The target is holo-[acyl-carrier-protein] synthase from Hyphomicrobiales.

Target sequence: MTVLGHGIDLVDVEEIAALLKLSDDFLNRCFSNAERERLLEIVANAERIAARFAVKEAVLKALGRGFGNGFSFQDVEVFNHQSGAPFVVLHGRVRELSDSLGVSNWLVSLSHDGGKAIASVIAT

Starting minibinder sequence: DREELEVIRDGHYQNALAYFLAYRAAFGGGDLRSARVYRSRGDSHGSEAAVVKGMLEELERRAQ

Structure prediction before any mutation:
């Protein structure tokens, strides 16, 4: 197994909670329709939303990119297998970059505790 | 009027989100000085948006 990239991100849950209280703009800008439908189905709280946002940031970091310049948060979708294990589905320019670097698999881990959400991703 | 307040509120929503994302980018890149500025500006816009949202909610209550 060859590691092609690694990303880690830490997000303050209170910051996400504050954005969620203001309006739907954060969810609409950063989460796809499919993601928002799933979040509603599971009655996701701010901790779960923050952890998924952290996964998106971690993926872009693993690819050596920052946000903007055509890289949309919605192009990194975060879902869970029936086991509860998280996984990502990449689209658009993020998918193109991932493919061009030879990435065939993304290992995703996330956790939240003490008002923080953390994500770690490994591109292989 | 109601439409003007909605425009003001929405502008603050957009700025709060934009500064939050700018803060995330600066913090992740190690530019802590810019991150503090962006966070402060985002928080200010968030506070203003909440105030205008409250005004709009009061107008809606009075119209009923």
């Amino acid at each position: 197994m060859t590691v092609l990239g690694h990303g880690i991100d830490l997000v303050d849950v209170e910051e996400i909670a504050a954005l969620l209280k203001l309006s739907d703009d954060f969810l609409n800008r950063c989460f796809s329709n499919a993601e928002r439908e799933r979040l509603l189905e599971i009655v996701a709280n701010a901790e779960r939303i923050a952890a998924r946002f952290a996964v998106k940031e971690a993926v872009l970091k693993a690819l050596g990119r920052g946000f903007g310049n055509g890289f949309s948060f919605q192009d990194v979708e975060v879902f869970n297998h029936q086991s509860g294990a998280p996984f990502v589905v990449l689209h658009g320019r993020v998918r193109e970059l991932s493919d061009s670097l030879g990435v065939s698999n993304w290992l995703v881990s996330l956790s939240h505790d003490g008002g923080k959400a953390i994500a770690s991703v490994i591109a292989t | 009027d109601r439409e003007e307040l909605e425009v003001i509120r929405d502008g603050h929503y957009q700025n709060a989100l934009a500064y939050f994302l700018a803060y995330r980018a600066a913090f992740g890149g190690g530019d802590l000085r810019s991150a503090r500025v962006y966070r402060s500006r985002g928080d200010s816009h968030g506070s203003e948006a909440a105030v205008v949202k409250g005004m709009l909610e009061e107008l809606e209550r009075r119209a009923q």

Every complex described here is modeled, and every binding outcome is a prediction rather than a measurement.

Problem: In round 1, what does L17M in the binder's first helix do to the starting design?

Solution: It is computed to be unfavorable. Leucine rests against target D25, F26 and R29, whereas the methionine variant cannot be placed reliably on the target. A branched, less flexible side chain may fit this patch better. L17 stays.

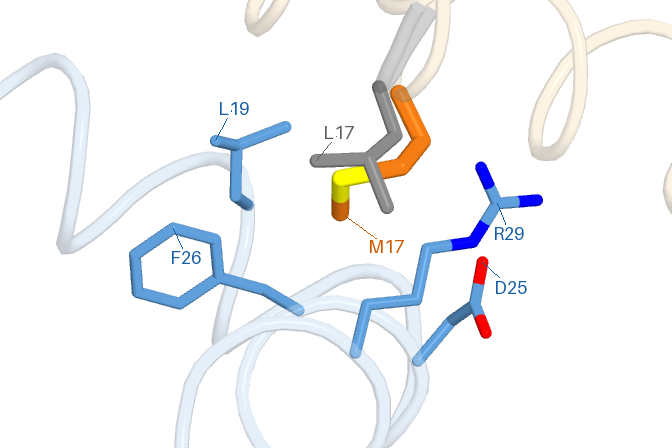
L17M is shown beside target L19, D25, F26 and R29, with the old side chain gray, the new one orange and target residues blue. Here and below, any dashes link polar atoms that lie close in one sampled model; the discussion ignores those that don't recur across predictions.

Problem: Round 2 pairs Y13F in the first helix with R39W in the second. How does the pair fare?

Solution: It is computed to be strongly unfavorable, with no dependable binding arrangement. Binder Y13 hydrogen-bonds to the backbone of target L22, and binder R39 forms a salt bridge with target E15. Losing the hydroxyl, the charge or both could be responsible. The starting design stands.

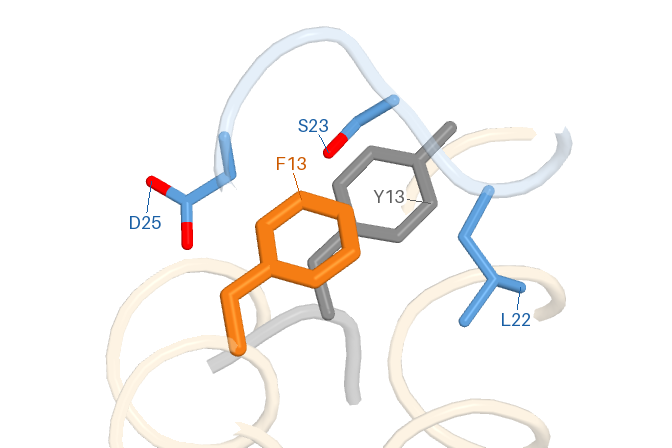
Y13F is shown near target L22, S23 and D25.

Problem: What follows from reversing a charge on the second helix with D43R in round 3?

Solution: The reversal is computed to be favorable. Aspartate has no lasting target contact, but arginine forms a salt bridge with target E15. Binder R39 also gains one with target D12. Positive charge appears to suit this acidic patch, and D43R is kept.

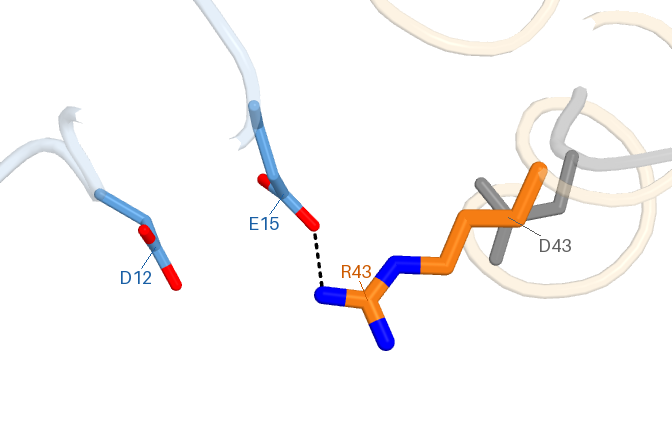
D43R is shown with target D12 and E15.

Problem: How does R24N, in the first helix, compare with the best design so far in round 4?

Solution: It is computed to be strongly unfavorable. Arginine forms salt bridges with target D9 and E57, hydrogen-bonds to the L10 backbone and leans on F53. With asparagine, no convincing complex emerges, probably because it lacks both the reach and the charge. R24 stays.

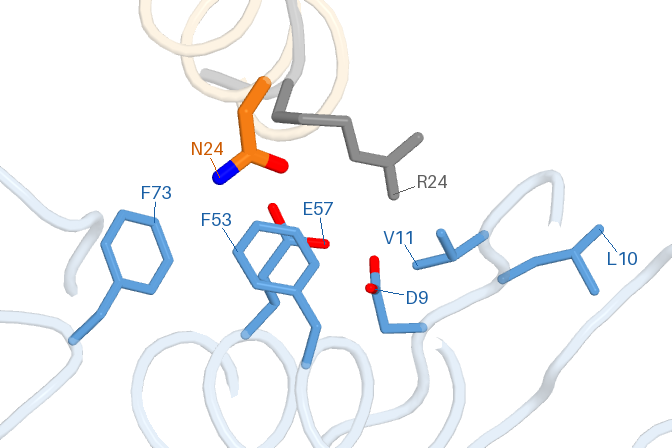
R24N is laid onto the earlier design's pose, among target D9, L10, F53 and E57.

Problem: What happens when round 5 combines F20M and R24Y in the first helix?

Solution: The combination is computed to be strongly unfavorable, and the binder's placement becomes uncertain. It gives up the ring lying against target I16, L19 and F53, along with the arginine's salt bridges. Given round 4, losing R24 could be explanation enough. Neither mutation is kept.

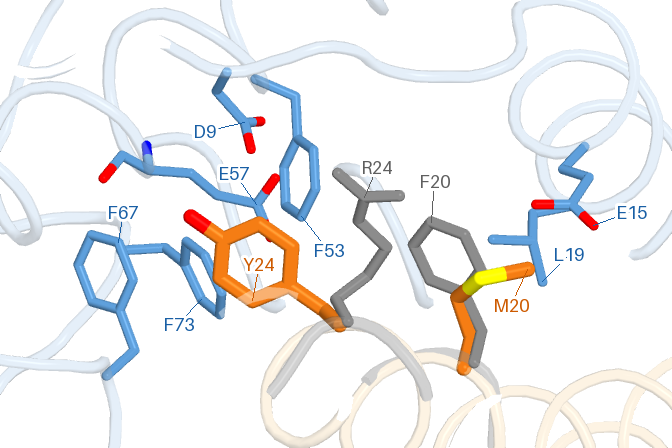
R24Y and F20M are laid onto the earlier design's pose, near target D9, L19, F53 and E57.

Problem: Round 6 adds a side chain to the first helix with G28N. What is the effect?

Solution: This mutation is computed to be strongly favorable. Glycine only grazes target K61, while asparagine lies against it and hydrogen-bonds to both E57 and K61. An amide can donate and accept hydrogen bonds, which likely suits these oppositely charged residues. G28N carries forward.

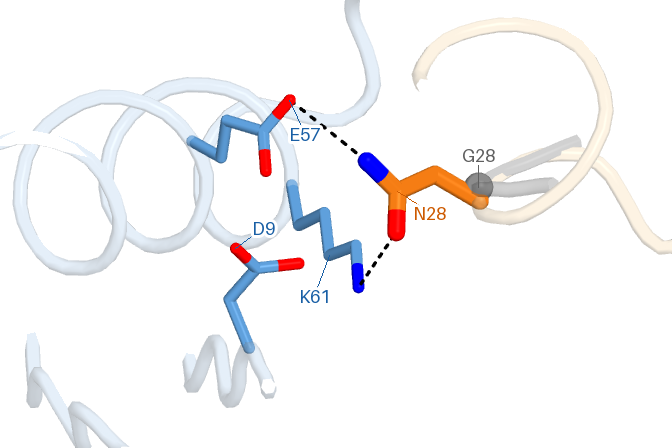
G28N is shown with target D9, E57 and K61.

Problem: How does N28W fare at the same position in round 7?

Solution: Tryptophan is computed to be unfavorable. It rests on target K61 and R65 but loses the hydrogen bonds, and binder R24 loses contact with target F53. Bulk seems a poor substitute for polar pairing here, so N28 remains.

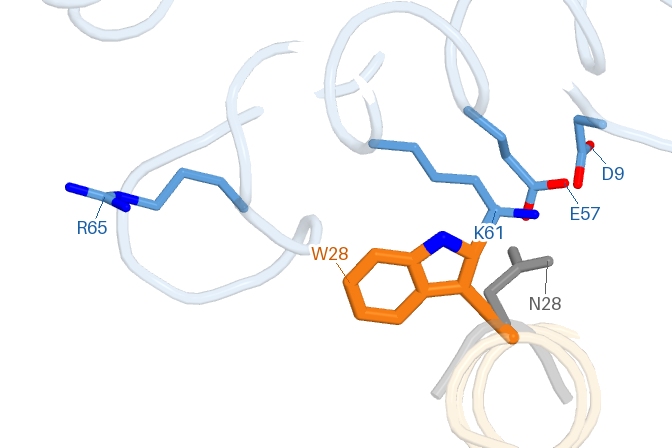
N28W is shown with target D9, E57, K61 and R65.

Problem: In round 8, what do the first-helix mutations L17F and Y23Q do together?

Solution: They are computed to be strongly unfavorable. Binder F17 keeps leucine's partners and adds target L19 and C30, while binder Q23 retains a hydrogen bond to target E15 but loses tyrosine's packing there. Binder L21 and R24 both lose contact with target F53. The larger ring at 17 may disturb its neighbors, although the two effects cannot be separated. Both mutations are dropped.

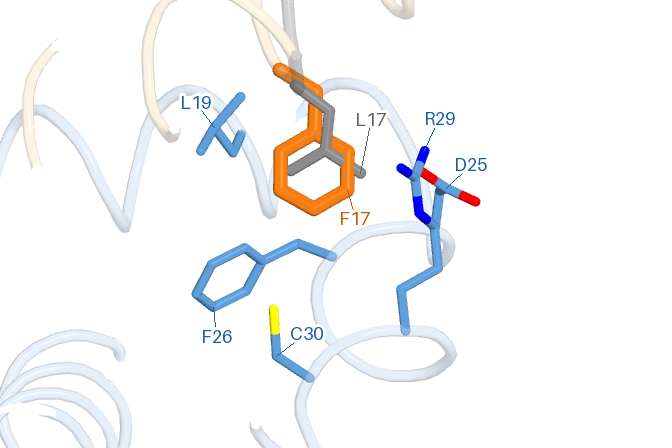
L17F is shown among target L19, D25, F26, R29 and C30.

Problem: Round 9 makes Y13N in the first helix and G42F in the second. What results?

Solution: The pair is computed to be favorable. Binder N13 still touches target L22, though it loses the backbone hydrogen bond and the S23 contact. At binder position 42, where glycine has no steady partner, phenylalanine settles against target E15 and L19. This packing plausibly outweighs the loss, but neither mutation is tested alone. Both are kept.

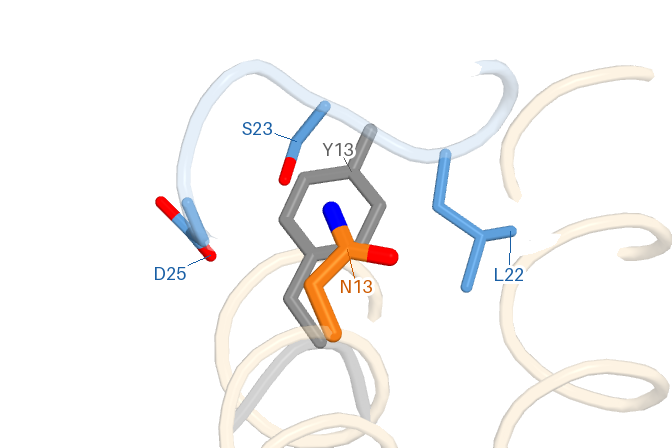
Y13N is shown near target L22, S23 and D25.

Problem: What do N13Y and R24H do to the best design so far in round 10?

Solution: Together they are computed to be strongly unfavorable. Tyrosine touches target L22, as asparagine does, but histidine holds none of arginine's contacts with target D9, L10, F53 and E57. The binder shifts, and its Y23 leaves target E15. R24H is the likelier cause, since earlier designs accommodate Y13. Neither is adopted.

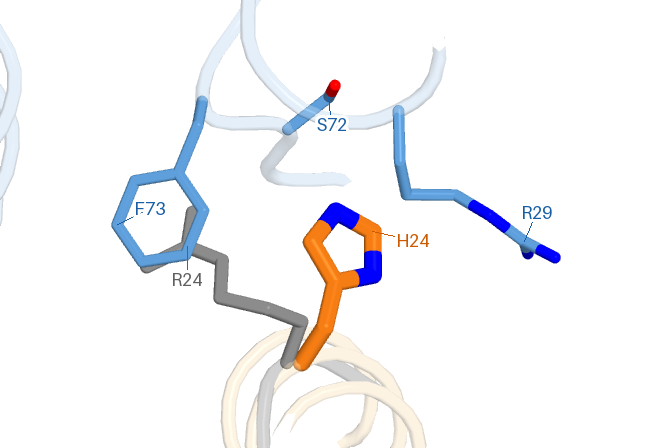
R24H is shown with the old binder laid onto the new pose, near target R29, S72 and F73.

Problem: How does the first helix respond to F20W with N28D in round 11?

Solution: The change is computed to be strongly unfavorable. Tryptophan keeps target L19 and F53 but loses I16, and aspartate loses the hydrogen bonds to target E57 and K61. The binder moves, and its L21 parts from target R29, F53 and F73. Crowding by the larger ring or repulsion from target E57 could contribute. Both mutations are discarded.

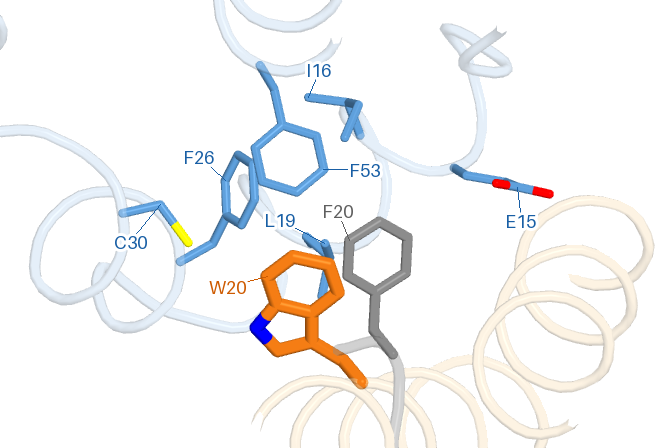
F20W is shown among target I16, L19, F26 and F53.

Problem: Round 12 tries R39L and A49S on the second helix. What is the outcome?

Solution: It is computed to be unfavorable. Arginine's salt bridges with target D12 and E15 give way to a glancing contact with E15, while serine, like alanine, only brushes target L22. The lost charge is the more plausible cause. R39 and A49 stay.

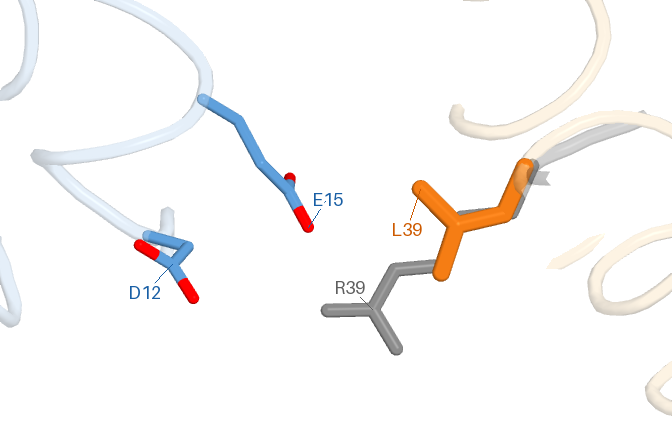
R39L is shown with target D12 and E15.

Problem: What comes of Q14D and R24P, both in the first helix, in round 13?

Solution: This pair is computed to be strongly unfavorable and yields no trustworthy placement. Binder Q14 makes only marginal contact with target D25, though aspartate could introduce repulsion there. Proline removes the salt bridges to target D9 and E57 and may also distort the helix. Neither is retained.

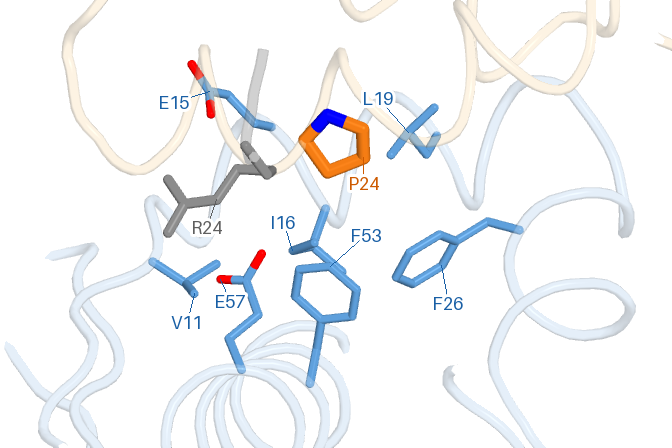
R24P is laid onto the earlier design's pose, near target V11, F53 and E57.

Problem: In round 14, how do F20W and R24Y fare together?

Solution: They are computed to be strongly unfavorable, leaving the binding arrangement unresolved. Tryptophan may be too large for the site at target I16, L19 and F53, and neutral tyrosine cannot replace arginine's salt bridges. Every variant lacking R24 fares badly, so this says little about F20W itself. The best design so far is unchanged.

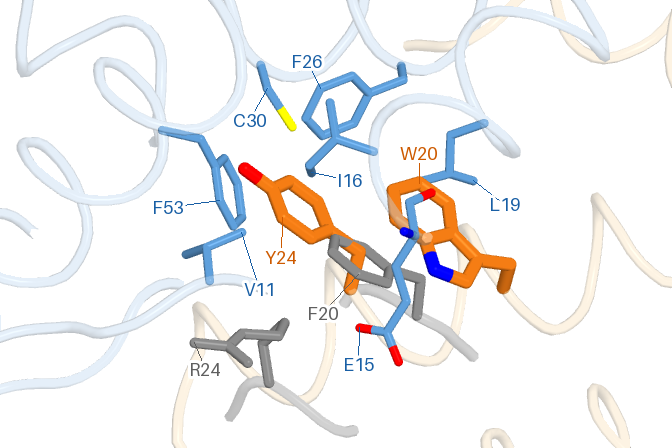
R24Y and F20W are laid onto the earlier design's pose, near target V11, I16, L19 and F53.

Problem: What does F20M do on its own in round 15?

Solution: Methionine is computed to be unfavorable. It keeps target L19 but loses I16 and F53, suggesting that the flat phenyl ring spans this hydrophobic surface better. The penalty is smaller than in round 5, where R24 also changes. F20 stays.

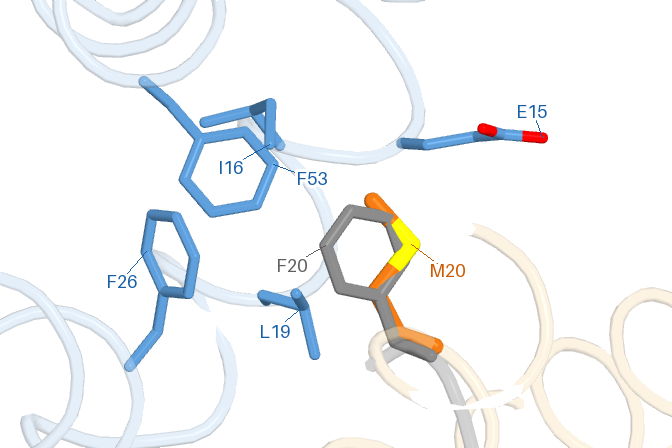
F20M is shown among target I16, L19, F26 and F53.

Problem: Round 16 places A49E and K53S in the second helix. How does the design respond?

Solution: The result is computed to be strongly unfavorable. Glutamate makes fuller contact with target L22 than alanine does, but serine loses lysine's hydrogen bond to the backbone of target K21. That loss, or a charge beside a hydrophobic residue, may matter, though these modest contact changes hardly explain so large an effect. Both are dropped.

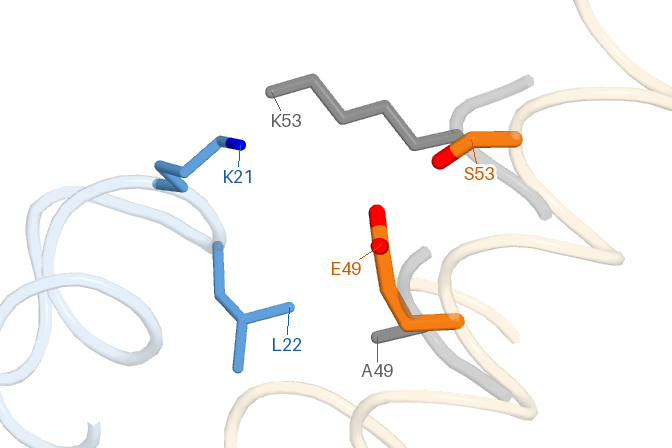
A49E and K53S are shown with target K21 and L22.

Problem: What happens in round 17 with R9F in the first helix and G46A in the second?

Solution: The two are computed to be favorable. Arginine has no persistent target contact, whereas phenylalanine lies against target L22. Alanine, like glycine, only skims L22, but may steady the helix. Binder N13 gains hydrogen bonds to target S23 and D25, and binder F20 reaches target F26, while binder Y23 loses target E15. The credit cannot be divided, and both mutations carry forward.

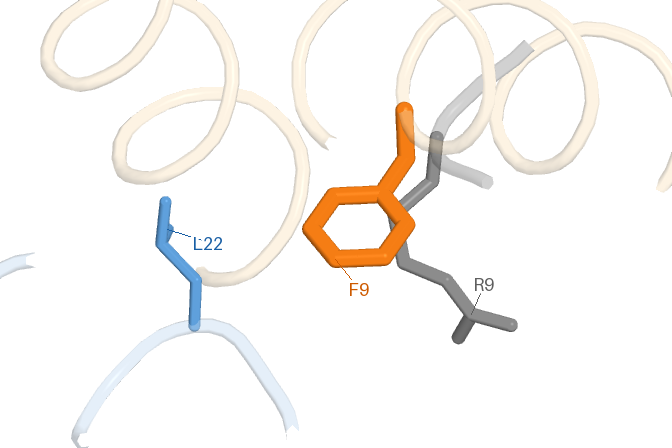
R9F is shown beside target L22.

Problem: How does A16E, in the first helix, fare in round 18?

Solution: It is computed to be unfavorable. Alanine lightly touches target L19 and L22, while glutamate presses against L19. Binder Y23 regains target E15, and binder K53 takes over from A49 in packing against target L22. Placing a carboxylate against leucine probably costs more than these rearrangements return. A16 stays.

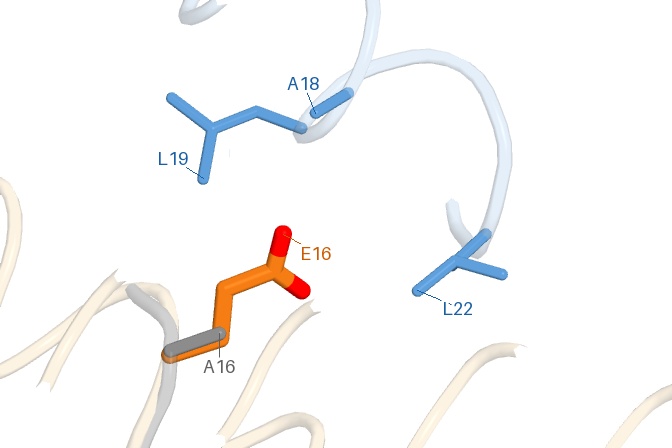
A16E is shown with target A18, L19 and L22.

The best design overall comes from round 17 and carries R9F, Y13N, G28N, G42F, D43R and G46A. Relative to the start, this set is computed to be strongly favorable, and its interface is modeled with confidence.

Final sequence: DREELEVIFDGHNQNALAYFLAYRAAFNGGDLRSARVYRSRFRSHASEAAVVKGMLEELERRAQ

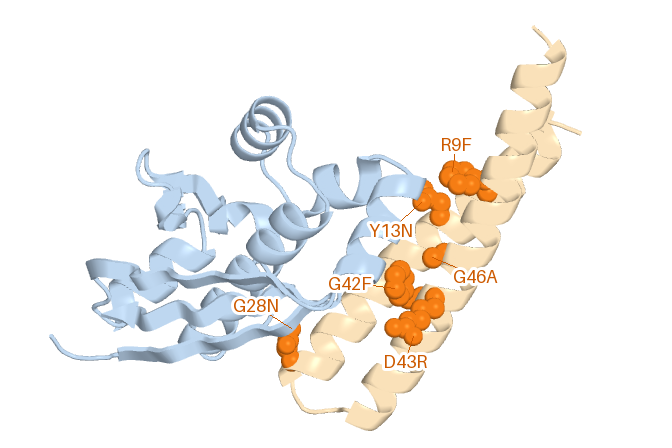
The whole final complex is shown with the target pale blue, the binder pale orange and side chains that differ from the start as orange spheres.

Against this target, the predictions favor arginine at binder position 24, reaching target D9, E57 and the L10 backbone, with a small neutral amide at 28 to pair with target E57 and K61. They also favor arginines at binder 39 and 43, facing the acidic patch of target D12 and E15.

For the hydrophobic surface around target L19, F26 and F53, the preferred binder residues are leucine at 17 and phenylalanine at 20, accompanied by L21. Around target L19 through D25, the best design also uses phenylalanines at binder 9 and 42, asparagine at 13 and a backbone-binding lysine at 53, although support for these comes only from paired mutations.

The predictions argue against replacing binder R24, using methionine at 17 or 20, or placing tryptophan at 28 or glutamate at 16. Paired mutations also caution, less directly, against larger rings at 17 and 20 and acidic side chains at 28 and 49.